Student: A tyrosine sits in a loop of this target, just beyond a helix rich in glutamates. What lies against it?

Tutor: A 77-residue minibinder. The target is an archaeal protein containing a putative MazG NTP pyrophosphohydrolase catalytic core domain. The structures and binding effects we discuss are all computed, not measured at the bench.

Student: Here is the target: MVDLRNLQTMLDKFERERGWNRFPASLVFAHLIEELGEISRYITVEEGYKIVGLGHEAPDRRSLGREFAQVFSLFIQLANHFQVDLEEAVLREIEIMRNRFPAEEWAKRMNGHQS

And the starting binder: SRKEEISNFFTYGYFAGLKAYALLAIKYLPGDKEELERILKKLKRDAKEDVSGEAVIKIKEELKETAKEVEEAIAKI

Modelled complex:
């Protein structure tokens, strides 16, 4: 079982072995935005913002997992560039969100008990 | 319409990201033929997408110019 910190370390090693850690953050960020754009094609078709066959290609559902993996790997690469410990940062953010967004209030709101 | 505005936001965003990545890849990945060809394929795909809105149409046209730059970079490999 791999946790977030181990995955981040694994990718840092992978990147350093290939010299990818020396790429500018702008290149990595632009690549990340491009891959997020690929995921957005699934969203816009699913939610009816775009209609397949009117100049828009149908997204391939078999590729969705790869798109997510590419996005996540590039995000981790940015975190490594800036020396951010993602597991530590996310755990702290979860505690902040737990206090700001109480589960009972949100569950009640989403279940439609408020008018 | 609001739905058209939201669609244009998504479309502009990923056209802009693709263009930026392509231009940076020419600079930082000039010998990576496989990646430049992957980028070129996406540029050609998006250049023919049916779009609306002045800003989106303009950036779509810019993708054609960017595709030529990527083709030129591939030719140097």
């Amino acid at each position: 079982m791999v946790d977030l910190r181990n995955l981040q370390t694994m990718l840092d090693k992978f990147e350093r072995e290939r010299g990818w850690n020396r790429f500018p953050a702008s290149l990595v960020f632009a690549h990340l935005i491009e891959e997020l754009g690929e995921i957005s094609r699934y969203i816009t078709v699913e939610e009816g913002y775009k209609i397949v066959g009117l100049g828009h290609e149908a997204p391939d559902r078999r590729s969705l997992g790869r798109e997510f993996a590419q996005v996540f790997s590039l995000f981790i690469q940015l975190a490594n560039h800036f020396q951010v410990d993602l597991e530590e940062a996310v755990l702290r953010e979860i505690e902040i969100m737990r206090n700001r967004f109480p589960a009972e209030e949100w569950a009640k709101r989403m279940n439609g008990h408020q008018s | 319409s609001r739905k058209e505005e939201i669609s244009n936001f998504f479309t502009y965003g990923y056209f802009a990201g693709l263009k930026a990545y392509a231009l940076l890849a020419i600079k930082y990945l000039p010998g990576d033929k496989e990646e430049l060809e992957r980028i070129l394929k996406k540029l050609k795909r998006d250049a023919k997408e049916d779009v609306s809105g002045e800003a989106v149409i303009k950036i779509k046209e810019e993708l054609k110019e960017t595709a030529k730059e990527v083709e030129e970079a591939i030719a140097k490999i």

How do they meet?

Tutor: The binder's first helix runs along the site, from target Y49 past H31 to L27. Its second helix and the following loop face target E34, E35, E38, R41 and K50 with charged side chains.

Student: All mutations are in the binder, each mutant built on the current lead and compared with it. Your verdict on G17→S/A25→F: tighter, looser or the same?

Tutor: Much looser, by prediction. In the first helix, G17 grazes target A30, I33 and E34, and A25 grazes L27. The mutant cannot be placed reliably, so its contacts are unknown. Crowding is plausible, but neither mutation can be singled out.

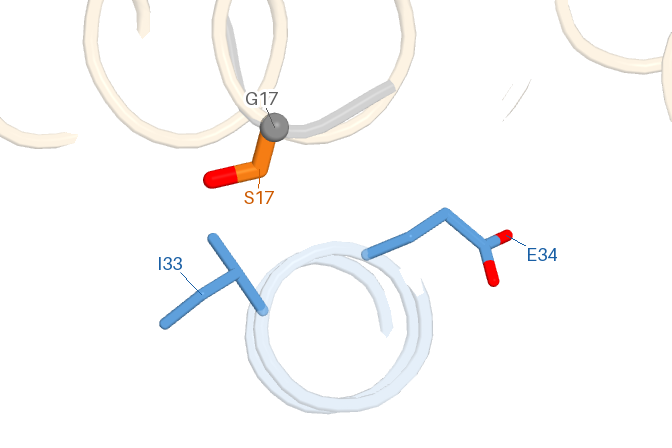
G17→S near target I33 and E34, overlaid on the earlier design's pose, with the old side chain gray, the new one orange and target residues blue. Each close-up shows one of several predicted models, with close polar atoms joined by dashes; the text counts only contacts that most of the models share.

Student: Is Y21→F likely to make the binder stickier?

Tutor: No, likely less sticky. Y21, on the first helix, rests against target L27, A30, H31 and E34 and hydrogen-bonds to H31. Phenylalanine lacks the hydroxyl for that bond, which may be the reason, though the mutant's pose is too uncertain to tell.

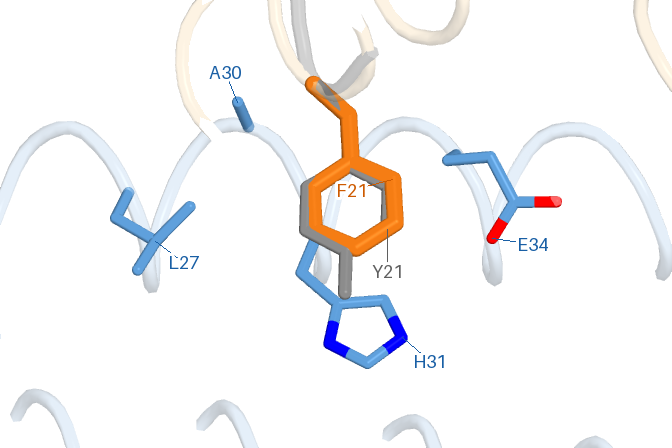
Y21→F beside target L27, A30, H31 and E34.

Student: Is L18→F/L24→F expected to increase affinity?

Tutor: No, a large decrease is expected. These first-helix leucines lie against the target, L18 on E34 and L24 on S26 and L27. No dependable pose emerges with the rings in place. Either or both may be too bulky.

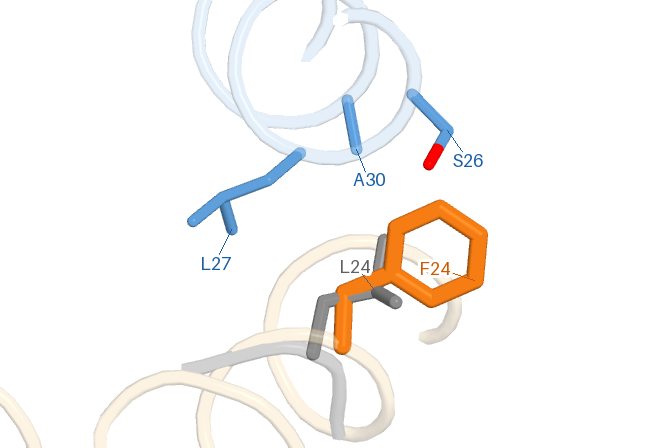
L24→F beside target S26, L27 and A30.

Student: What is the net effect of G13→T?

Tutor: A predicted gain, making this the current lead. Position 13, on the first helix, only brushes target I33 before and after, while binder D46 loses its salt bridge to target R41. The contacts don't explain the gain; perhaps replacing a flexible glycine steadies the helix.

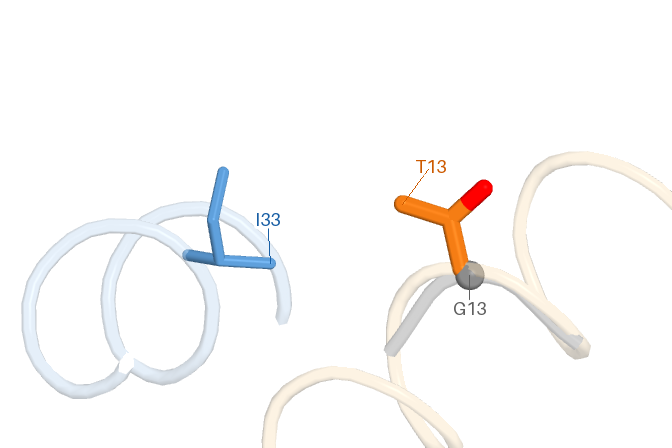
G13→T beside target I33.

Student: Does F15→M sacrifice binding strength?

Tutor: No, predicted strength improves greatly, and this becomes the current lead. Neither side chain keeps a steady contact with the target. Elsewhere, binder F10 reaches target I43, Y28 settles on L27 and the D46 salt bridge returns. Flexible methionine may let the first helix sit better within the binder, an indirect effect.

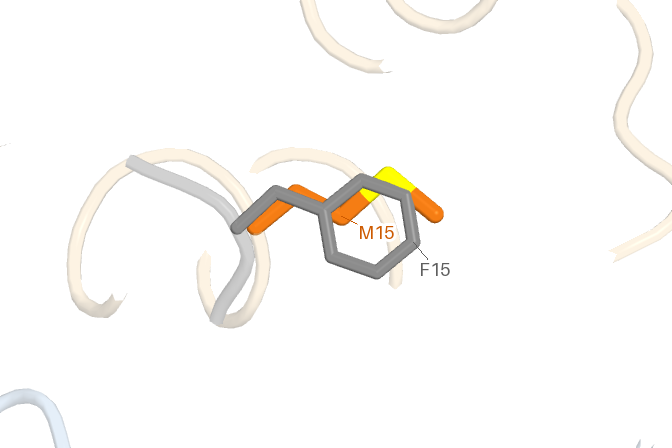
F15→M, with no target residue near enough to draw.

Student: Tighter, looser or the same with Y21→V?

Tutor: Far looser in the prediction. Valine still touches target A30, H31 and E34 but no longer reaches L27. A short, branched side chain probably cannot cover the surface that the ring spans.

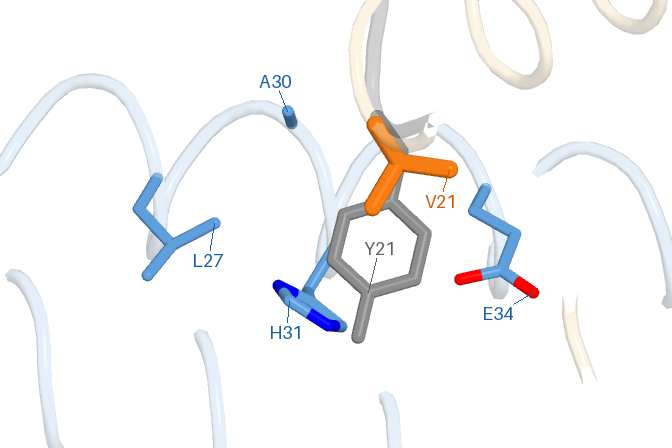
Y21→V beside target L27, A30, H31 and E34.

Student: Would R45→Y/D50→Y make it stickier?

Tutor: No, likely far less sticky. R45, on the second helix, forms a salt bridge with target E38 and leans on R41; tyrosine only skims R41 and E57. In the loop, D50 lightly touches target L54 and H56, and its replacement only H56. The lost charge pair is a suspect, but the two mutations share the result.

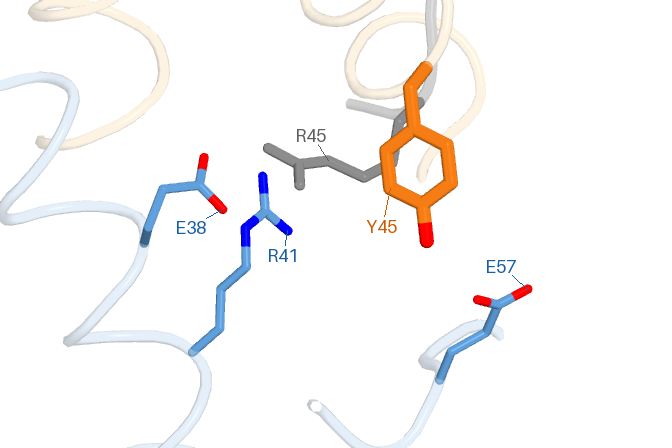
R45→Y beside target E38, R41 and E57.

Student: Should we expect higher affinity from G17→S/E49→A?

Tutor: No, a steep drop is expected. Serine now packs against target I33, where glycine made only glancing contact. Alanine gives up binder E49's salt bridge to target K50 and hydrogen bond to H56, and makes no steady contact itself. Either could be responsible, since G17→S also appears in the earlier weakened pair.

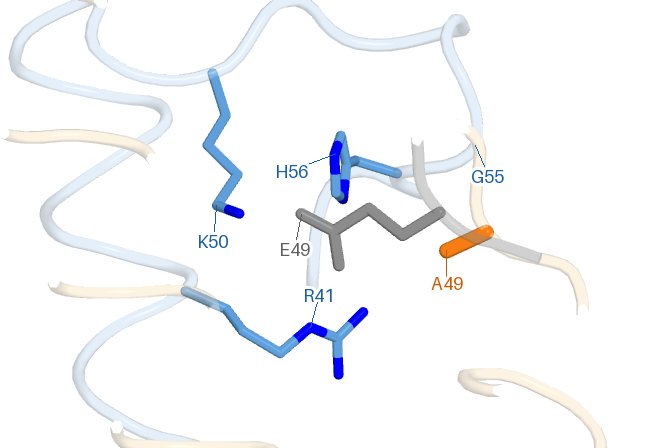
E49→A beside target R41, K50, G55 and H56.

Student: How does Y21→Q/E35→R come out on balance?

Tutor: As a large predicted loss. Glutamine keeps target A30 and H31 but lets go of L27 and E34. On the binder's second helix, E35 just grazes target H31, and arginine grazes H31 and F23. Losing the ring fits the valine result, though the arginine may contribute.

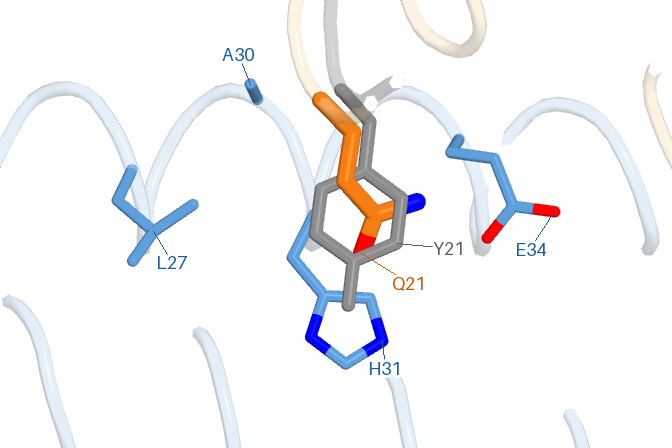
Y21→Q beside target L27, A30, H31 and E34.

Student: Does the binder's E35→W cost any strength?

Tutor: No, predicted strength is about preserved, and the current lead stays. Tryptophan trades the light touch on target H31 for packing against target W20. Nearby, binder K42 gains a salt bridge to target E35 while binder R38 loses its own, so the changes may cancel.

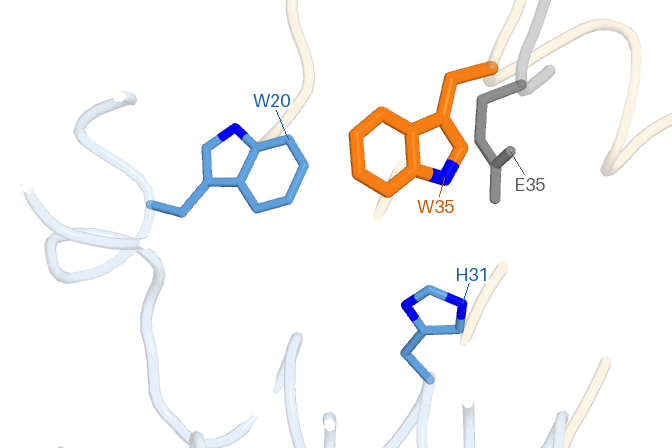
Binder E35→W beside target W20 and H31.

Student: What is the verdict on Y21→F, now with T13 and M15 present?

Tutor: Looser again, as modelled. This time the ring visibly keeps tyrosine's packing on target L27, A30, H31 and E34. That points to the hydroxyl, although its hydrogen bond to H31 is not evident in the current lead, so the explanation is tentative.

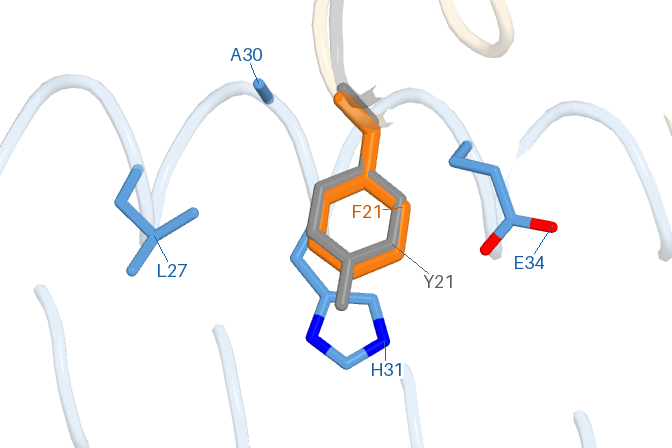
Y21→F on the current lead, beside target L27, A30, H31 and E34.

Student: Is R45→Q likely to be stickier?

Tutor: No, likely much less sticky. Glutamine hydrogen-bonds to target E57 but loses the salt bridge to E38 and the packing on R41. It also removes a positive charge near R41, evidently without enough benefit. As with tyrosine here, the missing pairing with E38 seems to matter.

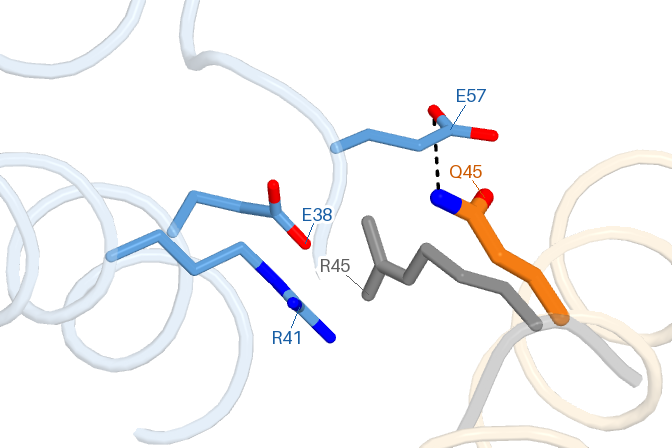
R45→Q beside target E38, R41 and E57.

Student: Is an increase in affinity expected from T11→W?

Tutor: No, a large decrease is expected. T11, on the first helix, hydrogen-bonds to target K50. Tryptophan loses that bond and lies against R41, K50 and H56, while binder Y14 slips off R41. A small polar group seems to suit this charged corner better than a broad ring.

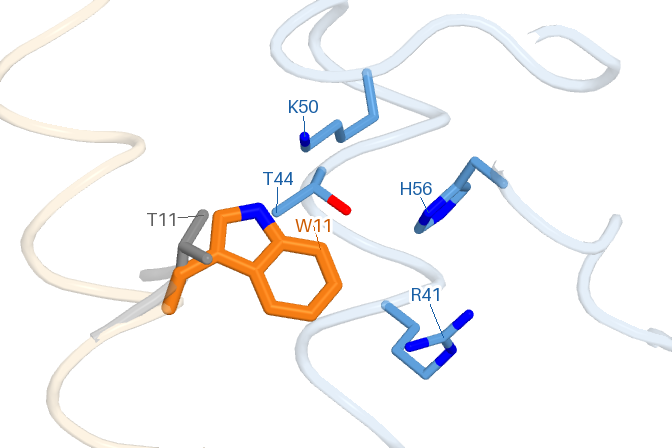
T11→W beside target R41, T44, K50 and H56.

Student: And the net effect of the binder's E49→F?

Tutor: A heavy predicted loss. Phenylalanine rests on target G55 and H56 but can form neither the salt bridge to K50 nor the hydrogen bond to H56. This mutation stands alone, so it supports the idea that glutamate's polar contacts matter, as the alanine mutant suggests.

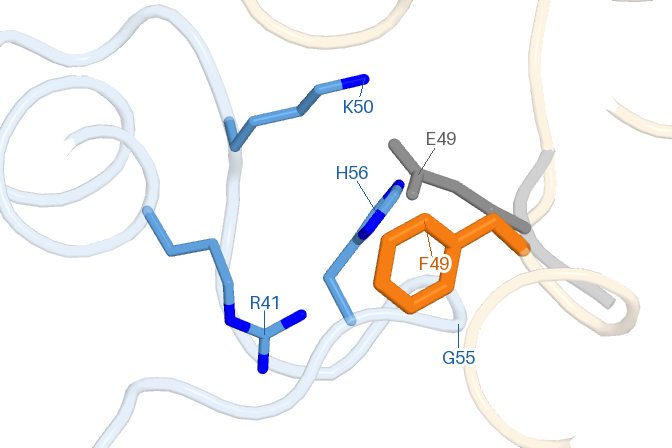
E49→F beside target R41, K50, G55 and H56.

Student: Does K3→R/Y14→R give up binding strength?

Tutor: No, predicted strength improves, and both first-helix mutations enter the current lead. R3 still lies on target Y49, but its hydrogen bond goes to the backbone of E47 instead of G48. R14 keeps tyrosine's packing on target G37 and R41, despite sharing R41's charge. The site's many glutamates may welcome the added positive charge, but neither mutation can be credited alone.

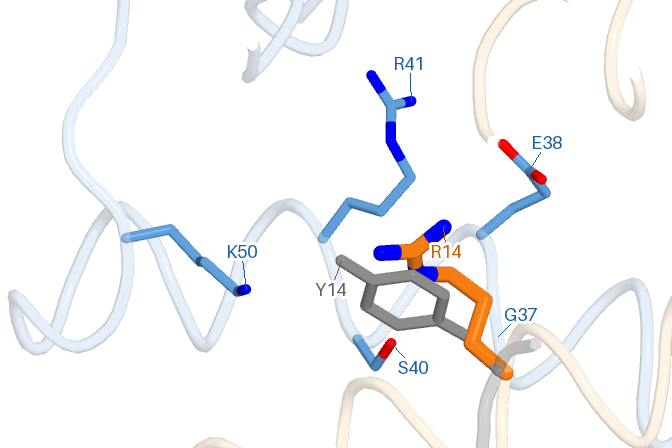
Y14→R beside target G37, E38, S40, R41 and K50.

Student: Tighter, looser or the same for R38→A?

Tutor: About the same by prediction, so the current lead stays. Binder R38, on the second helix, hydrogen-bonds to target H31 and forms salt bridges with target E34 and E35. Alanine keeps none of these. Such charge pairs may barely repay the cost of shedding water, or binder K42 may suffice nearby.

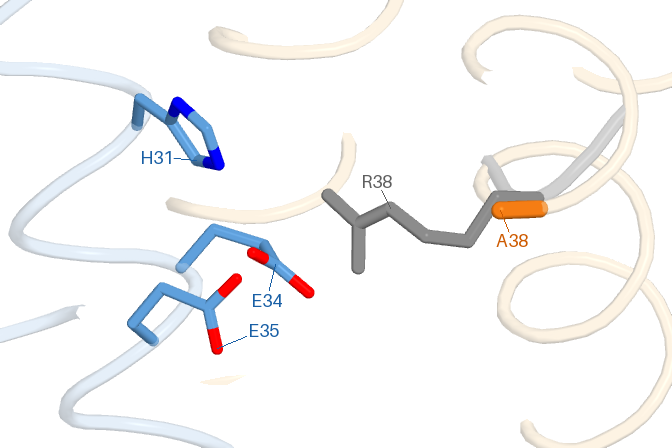
Binder R38→A beside target H31, E34 and E35.

Student: Might D50→Q make the binder stickier?

Tutor: No, likely unchanged, and it is not kept. Both residues lie against target G55 and hydrogen-bond to it backbone to backbone. That bond needs no particular side chain, which may explain the tolerance.

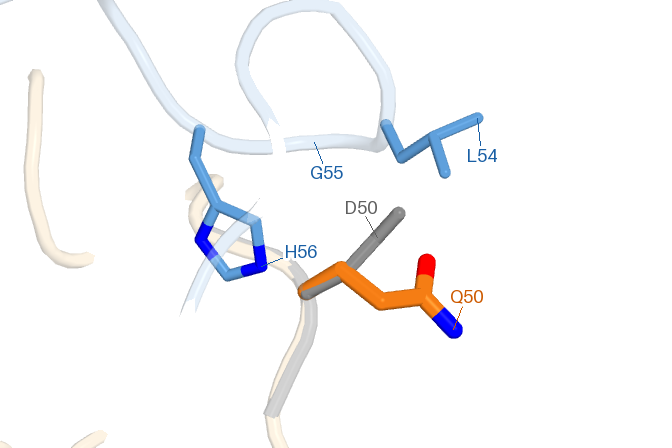
D50→Q beside target L54, G55 and H56.

Student: Is A20→L expected to raise affinity?

Tutor: No real change is expected, so it is not carried forward. On the first helix, A20 only brushes target A30, whereas leucine packs against it, and binder F10 picks up target Y49. There seems to be room for leucine, but little reward.

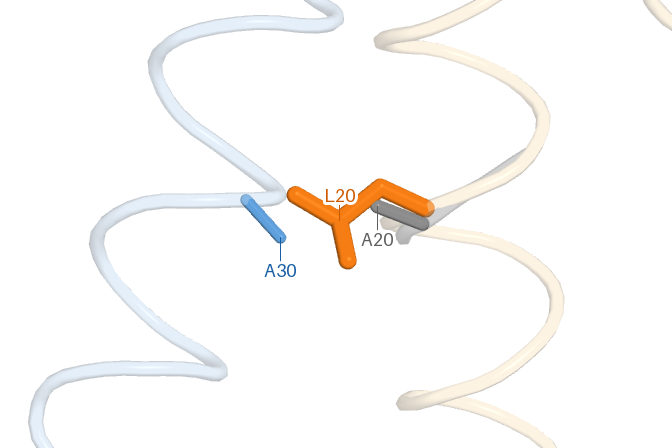
A20→L beside target A30.

Student: Which design is best overall?

Tutor: The one carrying K3→R/G13→T/Y14→R/F15→M. It is predicted to bind far better than the start, with a confidently modelled interface. Its sequence is: SRREEISNFFTYTRMAGLKAYALLAIKYLPGDKEELERILKKLKRDAKEDVSGEAVIKIKEELKETAKEVEEAIAKI

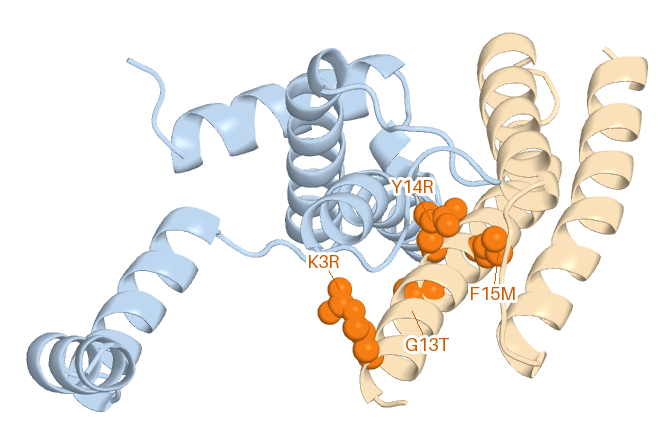
The final complex, with the target pale blue, the binder pale orange and the side chains changed from the start as orange spheres.

Student: So what does this target want from a binder?

Tutor: The predictions favor tyrosine at binder position 21, spanning target L27, A30, H31 and E34 with both ring and hydroxyl. They favor arginine at 45 to pair with target E38, glutamate at 49 for target K50 and H56, and small, polar threonine at 11 for K50. Binder R3, I6 and S7 cover target Y49, though the last two are untested.

Along the first helix, they favor threonine at 13, methionine at 15, and arginines at 3 and 14 taken together. Positions 20, 35, 38 and 50 tolerate the single substitutions tried without a predicted gain.

They argue against shrinking Y21, neutralizing R45 or E49, and placing large rings at 11 or 49. Serine at 17 and phenylalanine at 18, 24 or 25 also look risky, though the evidence comes only from paired mutations. Extra packing alone earns little here, especially when it replaces a well-placed polar contact.